# A nanobody against the strand from E85 to V90 of aspartate kinase

The starting design was a 126-residue nanobody, modeled against a bacterial aspartate kinase, or possibly one domain of it. Every structure and binding outcome here was computed, and nothing was measured.

Target: MSKIAIGGMVETPALVLLKVLGARKGPGVAGLALSTLGAHGVNVLCVVSSSDRHGRENMTVAVGRDDLDQALGLLQAVGEEIDSESIEVVRNCCLISVYGPHFSERPSIAGMIFDALAAGEIDIHAISTSVSTVSCLIDQGDLERARGQIQSVFLVP

Starting design: QVQLVESGGGLVQAGDSLRLSCAASGRTFSRKIMGWFRQALGKEREFVAVINWDGSTIYYTDSVKGRFTISRDNAKNTVYLQMNSLKPEDTAVYYCARLNVLDTDPDSNLRYVAYWGQGTQVTVSS

Predicted starting complex, target first:
């Protein structure tokens, strides 16, 4: 069984996650949060949004560690407008991204990446996928182990 | 207007267990983060444990991990701290707190406290 070749792997360390929890249901909630951060120059490296079983909206935003205080202040202010319940700050995170031109032709790639990380007992805060990229938010302390697990399944240039 | 009332403190021997309770009063539609802090004589108030609204996120300071358990009963608007295997160094006034932000850095949670209880004394004799 040969390893699957990929185009590359990029690691972005020194991130914090800001989880805006329990916002009101409705369109535009994530957009307001993101546009507010963007209007103030906060670079968002990853965003994941979903509804919980109570119909509330949860959003996780990854920013650089140096942007934490500004981003948190902005999201607290937005939280009043979107009636969010709380914000969780998760420190010492990183983003690991796997790139390849043929991911749309191999629909199991995201599952294989998830399985590789699970085999290393690496907890994933969020996964984001596109036609050419799979990105995982993990604890920075797991980065070396995550790299090794992915390299055990994929042929990295 | 939020009031937090702690109960369950007392004098115990090392190795004993105690359960602290904190009844929250006041009305809010947003469900909030709750925590326990403690202050030993002559020391700064320090973080002990924090729990989010639905109990899905819980953090403890390192010195109490495996011995203390935070929990909540939202129907009673109450948060608990089960303290097992108590040590003399656990002697302190324990404060219930409501927080606006939960942070995985234990030292940061102190500054996110919006409301404090009046405290309950826990004394652990050797």
């Amino acid at each position: 069984m040969s390893k699957i070749a990929i185009g590359g792997m990029v690691e972005t360390p020194a991130l914090v996650l800001l989880k805006v929890l329990g916002a009101r249901k409705g369109p535009g909630v994530a957009g307001l949060a993101l546009s507010t951060l963007g209007a103030h120059g906060v670079n968002v490296l990853c965003v994941v949004s979903s509804s919980d079983r109570h119909g509330r909206e949860n959003m996780t935003v990854a920013v650089g560690r140096d942007d934490l205080d500004q981003a948190l202040g902005l999201l607290q202010a937005v939280g009043e407008e979107i009636d969010s319940e709380s914000i969780e700050v998760v420190r010492n995170c990183c983003l690991i991204s796997v790139y390849g031109p043929h991911f749309s032709e191999r629909p199991s790639i995201a599952g294989m990446i998830f399985d590789a990380l699970a085999a290393g007992e690496i907890d994933i805060h969020a996964i984001s996928t596109s036609v050419s990229t799979v990105s995982c938010l993990i604890d920075q302390g797991d980065l070396e182990r995550a790299r090794g697990q992915i390299q055990s399944v994929f042929l990295v240039p | 207007q939020v009031q937090l009332v702690e109960s369950g403190g007392g004098l115990v021997q090392a190795g004993d267990s105690l359960r602290l309770s904190c009844a929250a009063s006041g009305r809010t539609f947003s469900r909030k983060i709750m925590g326990w802090f403690r202050q030993a004589l002559g020391k700064e108030r320090e973080f002990v444990a924090v729990i989010n609204w639905d109990g899905s996120t819980i953090y403890y300071t390192d010195s109490v991990k495996g011995r203390f358990t935070i929990s909540r009963d939202n129907a009673k608007n109450t948060v608990y701290l089960q303290m097992n295997s108590l040590k003399p160094e656990d002697t302190a006034v324990y404060y219930c707190a409501r927080l606006n932000v939960l942070d995985t850095d234990p030292d940061s949670n102190l500054r996110y406290v919006a409301y404090w209880g009046q405290g309950t004394q826990v004394t652990v004799s050797s």

Residues are numbered sequentially along each chain, rather than by an antibody scheme.

The binder's CDR3 lay along a target strand, making backbone hydrogen bonds to I87 and V89. Its V101 and Y112 rested against the helical target residue L72, while D103, D105 and S108 gathered around target R91, in the loop after the strand. In CDR2, N52 and T57 hydrogen-bonded to target E88. In CDR1, I33 lay against target S86 and R31 formed a salt bridge with target E85.

Each candidate was built on, and compared with, the best design so far, called the template.

## CDR3 and its neighbors along the strand

The first candidate was T104D. The binder's threonine had rested on target V90 and hydrogen-bonded to the backbone at V89 and R91. Modeling suggested that the binder gained a great deal of affinity. The aspartate kept the backbone pairing with V89, the V90 contact and the bond to the R91 backbone, and it also packed against R91. A negative charge probably suited that arginine's surroundings. This design became the template.

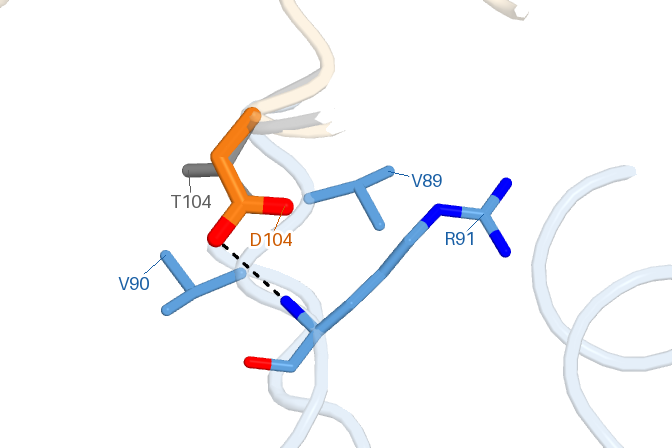
T104D beside target V89, V90 and R91, with the old side chain gray, the new one orange and target residues blue. Throughout, dashed lines are the polar contacts of just the one model drawn; only those that persist from model to model count as bonds in the text.

N52H/D103E changed the binder's asparagine bonded to target E88 and the aspartate that touched V89 and salt-bridged R91. The complex was predicted to form far less readily. The model could not place the binder reliably, leaving no contacts to interpret. Both new side chains are larger and may have fit poorly, but their effects could not be separated.

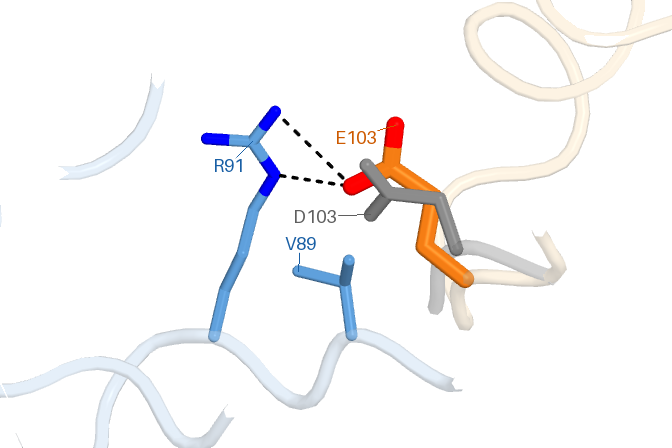
D103E with target V89 and R91.

V101P/D105P replaced the valine nestled among target L72, Q76 and I87, and an aspartate lying against target R91. Recognition was expected to deteriorate sharply, and again no trustworthy pose emerged. Proline restricts the backbone and lacks an amide hydrogen, so either substitution could have disturbed a loop that paired through its main chain.

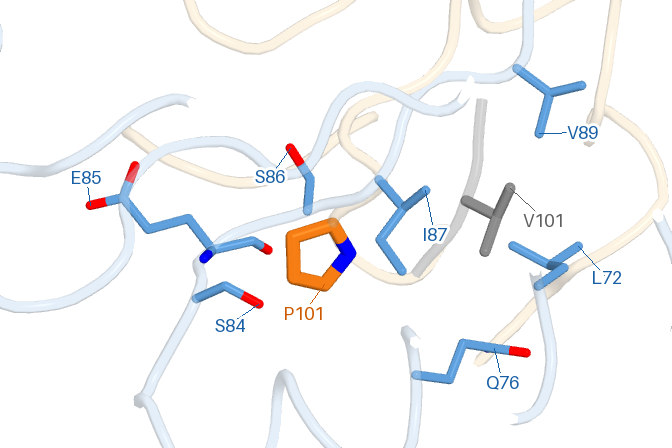
V101P laid onto the template's pose, near target L72, Q76 and I87.

N52Y revisited the binder's hydrogen bond to target E88, this time alone. The variant showed a large predicted affinity loss. Tyrosine only grazed target L21 and E88. Elsewhere, binder D105 left R91, and binder R31 came near the like-charged target R56. A ring was probably too bulky for a site that asparagine served well, which would also fit the earlier histidine result.

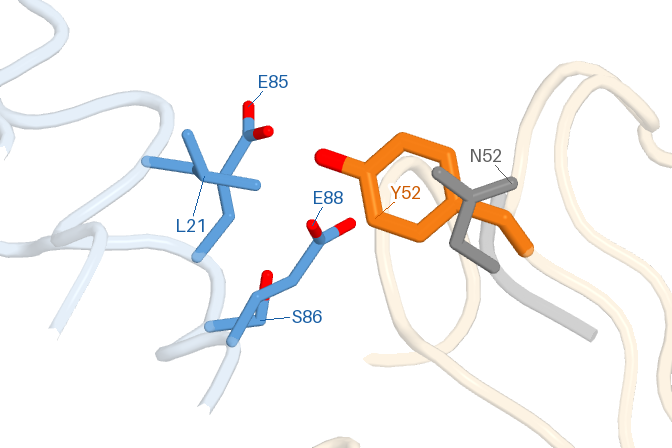
N52Y with target L21, E85, S86 and E88.

## CDR1, CDR2 and the flanks of CDR3

K32Y/N100V altered a binder lysine that brushed target E85 and an asparagine whose backbone paired with target I87. In the model, the pair seemed to hurt binding badly. Y32 found no lasting contact, and V100 only skimmed Q76 and I87, without the backbone bond. Binder R31 gained a salt bridge to target D83, but D104 stopped packing on R91. Weakened strand pairing was a plausible cause, though neither substitution was tested alone.

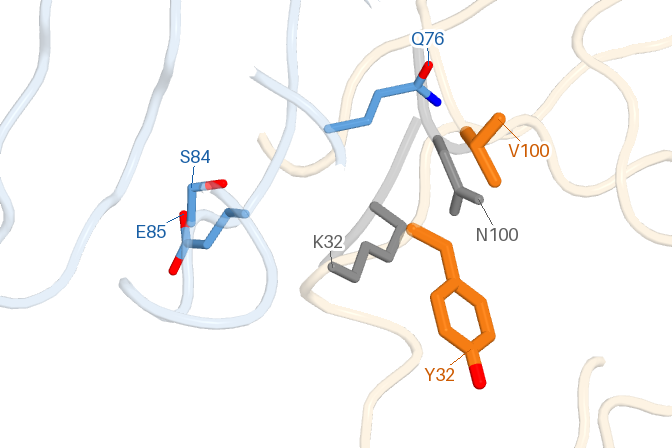
K32Y/N100V near target Q76, S84 and E85.

S30R replaced a CDR1 serine with no consistent target contact. Modeling suggested that the binder retained about the same affinity. The arginine found no steady partner either, which probably explained the indifference. The template stayed as it was.

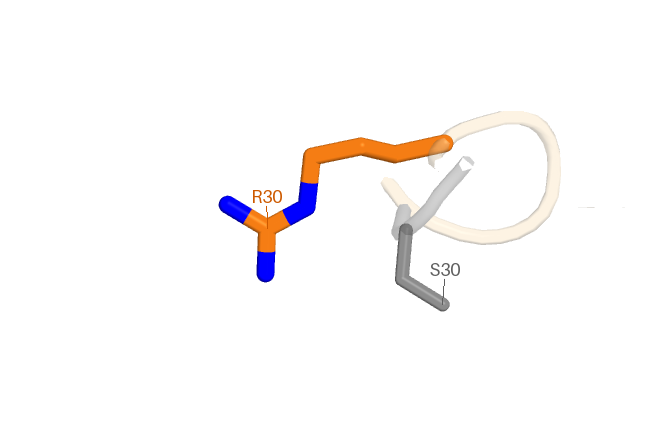
S30R, with no target residue close enough to be drawn.

T57D changed the CDR2 threonine that both packed against and hydrogen-bonded to target E88. The complex was predicted to form less readily. Aspartate gave up those contacts and set a negative charge beside the glutamate, while binder R31 approached target R56. Both the lost bond and the repulsion likely contributed.

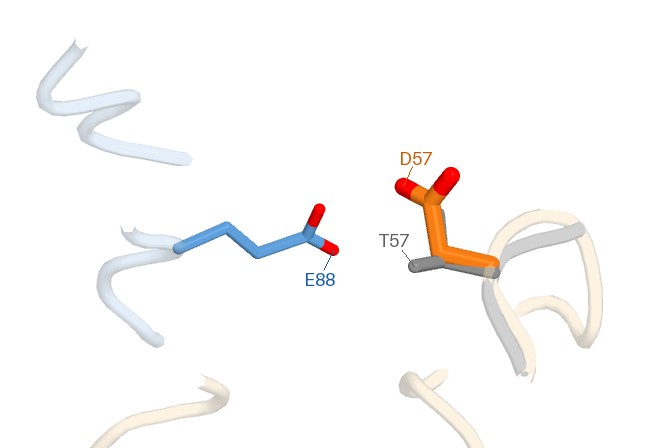
T57D beside target E88.

K32H/D104A combined a change to the lysine at the edge of target E85 with removal of the carboxylate beside V90 and R91. Recognition was expected to deteriorate greatly. H32 still just brushed E85, but A104 kept only a faint touch on V89, and binder D105 lost R91 too. Binder R31 moved near target R56 and salt-bridged D83. The contact losses pointed toward position 104, without clearing the histidine.

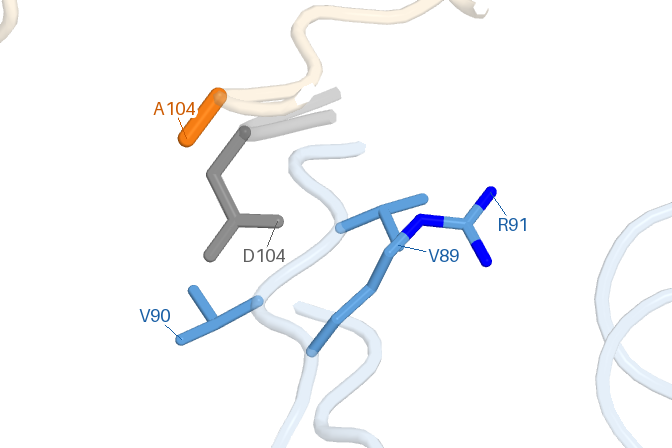
D104A with target V89, V90 and R91.

Y59D/D105N replaced a binder tyrosine that grazed target V90 and the aspartate resting on target R91. The result was a large predicted affinity loss. D59 had no regular contact, and N105 scarcely reached R91. Removing a charge near the arginine may have mattered, as may losing the tyrosine's bulk.

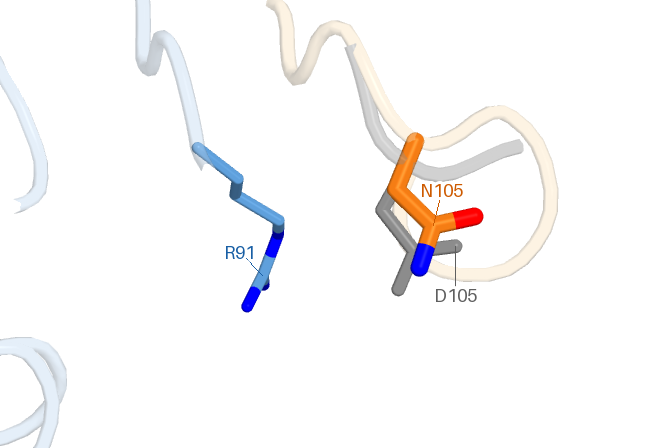
D105N beside target R91.

## The strand pairing and the helix beside it

N100D/L102V changed two binder residues that paired through their backbones, N100 with target I87 and L102 with I87 and V89. In the model, this seemed to help binding. The backbone bonds persisted, and V102 also packed against target E88. Valine favors extended strands and may have steadied the pairing, while the contacts showed no new role for the aspartate. Credit could not be divided, and both entered the template.

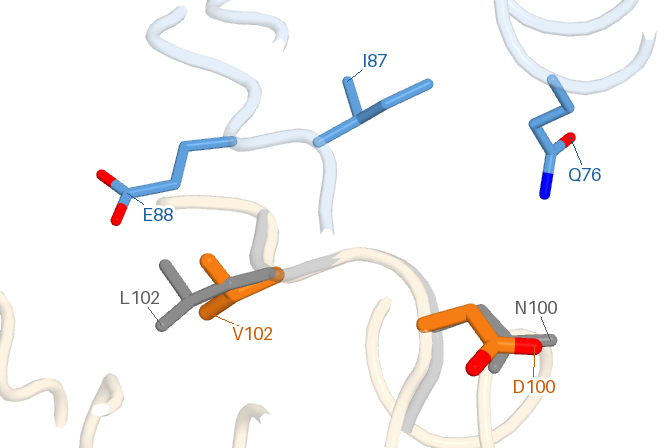
N100D/L102V with target Q76, I87 and E88.

K32Y/D104Y replaced the lysine, by now hydrogen-bonded to the backbone of target E85, and the aspartate engaging target V89, V90 and R91. Modeling suggested that the binder lost much of its affinity. No dependable pose was found. Either tyrosine could have displaced a useful polar contact with an oversized ring.

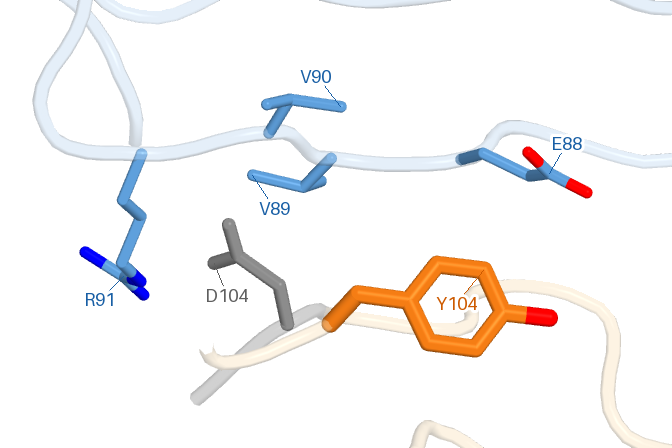
D104Y with target E88, V89, V90 and R91.

W53N/Y112M exchanged two binder aromatics, a tryptophan in faint contact with target H54 and a tyrosine lying on target L72. The complex was predicted to form less readily. Yet N53 gained a hydrogen bond to target E85, and M112 still packed on L72, so the contacts did not explain the decline.

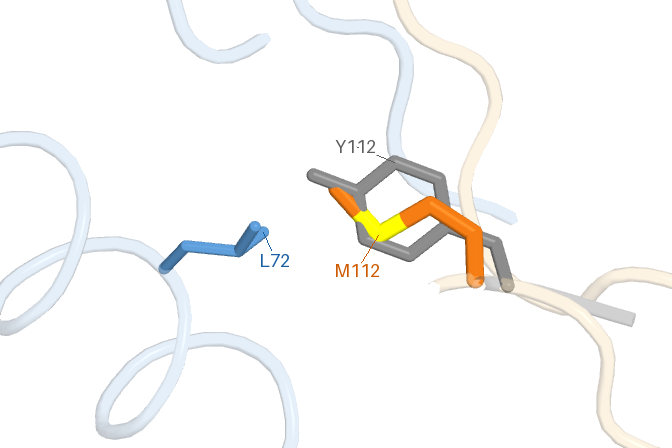
Y112M against target L72.

## Around E88, L72 and E85

T57K put a positive charge in place of the binder threonine bonded to target E88. Recognition was expected to deteriorate. Lysine packed against E88 but formed neither a hydrogen bond nor a salt bridge. With both charges disfavored here, the threonine's short, well-placed hydroxyl was probably what counted.

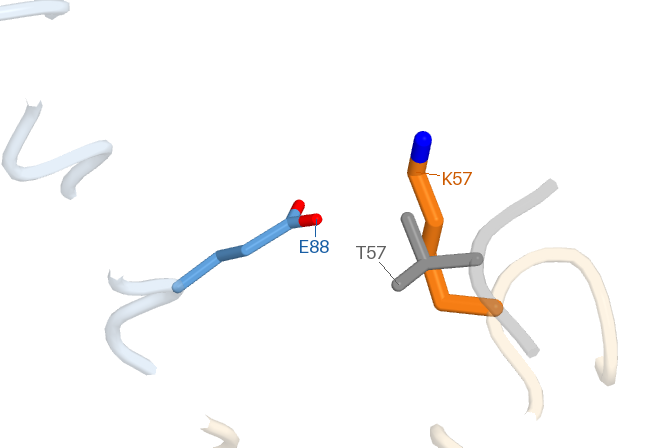
T57K beside target E88.

V101Y/S108D changed the valine among target L72, Q76 and I87, and the serine hydrogen-bonded to target R91. The variant showed a large predicted affinity loss, and its pose was too uncertain to read. Tyrosine may have overfilled the valine's site, or another acid may have crowded those already around R91.

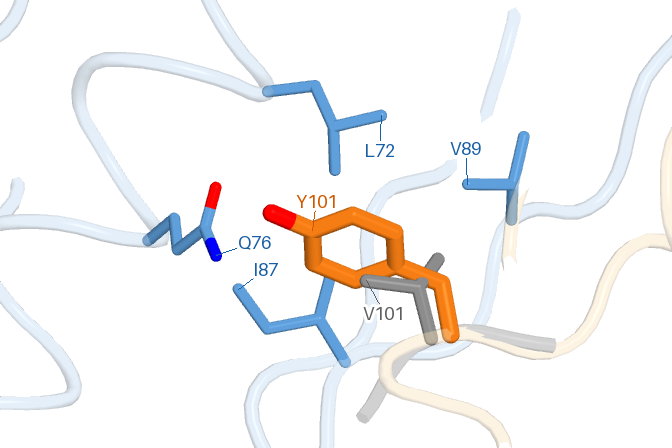
V101Y with target L72, Q76, I87 and V89.

V101T altered that same valine alone. In the model, it seemed roughly binding-neutral. Threonine kept the packing on target L72 and I87 and hydrogen-bonded to Q76. Its similar branched shape likely preserved the fit, with the new bond perhaps offsetting the cost of added polarity. The template kept valine.

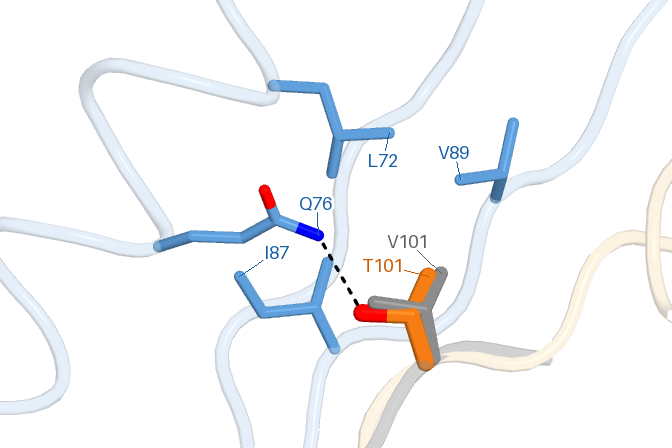
V101T with target L72, Q76, I87 and V89.

S30R/R31G changed the uninvolved binder serine and the neighboring arginine that salt-bridged target E85. Modeling suggested that the binder gained affinity. R30 took over the salt bridge, despite lying near target R56, and G31 lightly touched E85 and S86. Since S30R alone had changed little on an earlier template, glycine may have supplied the room or flexibility for R30 to reach E85. Both substitutions were kept.

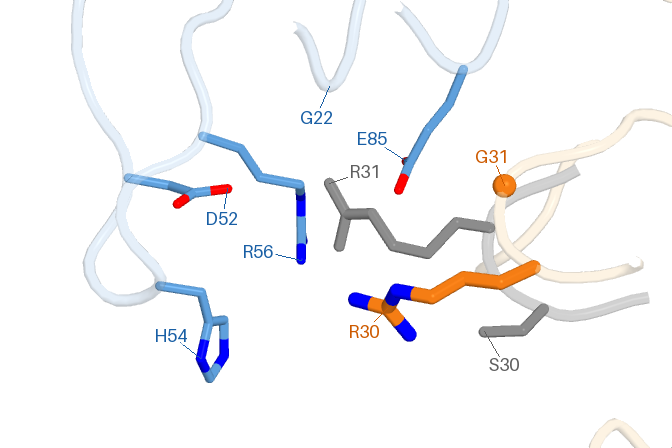
S30R/R31G near target H54, R56 and E85.

## The interface as a whole

The best design overall carried S30R/R31G/N100D/L102V/T104D. It was predicted to bind far better than the starting design, with a confidently modeled interface that also included a salt bridge from binder R111 to target D69.

Final design: QVQLVESGGGLVQAGDSLRLSCAASGRTFRGKIMGWFRQALGKEREFVAVINWDGSTIYYTDSVKGRFTISRDNAKNTVYLQMNSLKPEDTAVYYCARLDVVDDDPDSNLRYVAYWGQGTQVTVSS

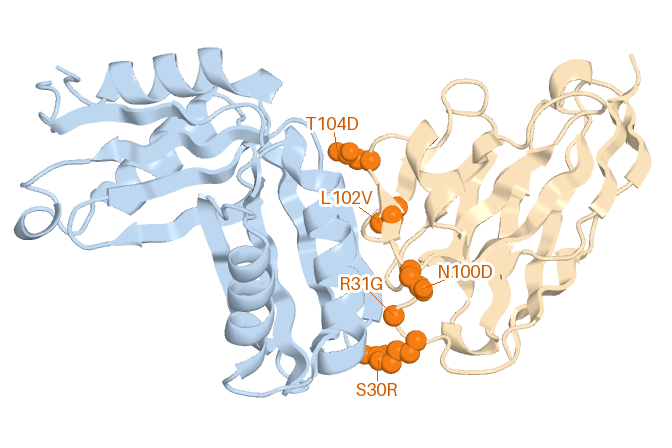
The final complex, with the target pale blue, the binder pale orange and side chains that differ from the start as orange spheres.

The predictions favored a CDR3 paired by its backbone with target I87 and V89, with aspartate at binder position 100 and valine at 102, adopted together. Around target R91, they favored aspartates at 103 to 105 and serine at 108, with the clearest evidence for D104. Beside target L72, they favored a small branched residue at 101, valine or threonine, along with Y112.

Target E88 was best served by the compact, neutral hydrogen-bond donors N52 and T57. Target E85 was met by K32 and an arginine at 30, with glycine at 31.

The predictions argued against a large ring at 52 and either charge at 57. Prolines in CDR3, tyrosine at 32, 101 or 104, and removal of the acids near R91 also look risky, although those substitutions were only tested in pairs.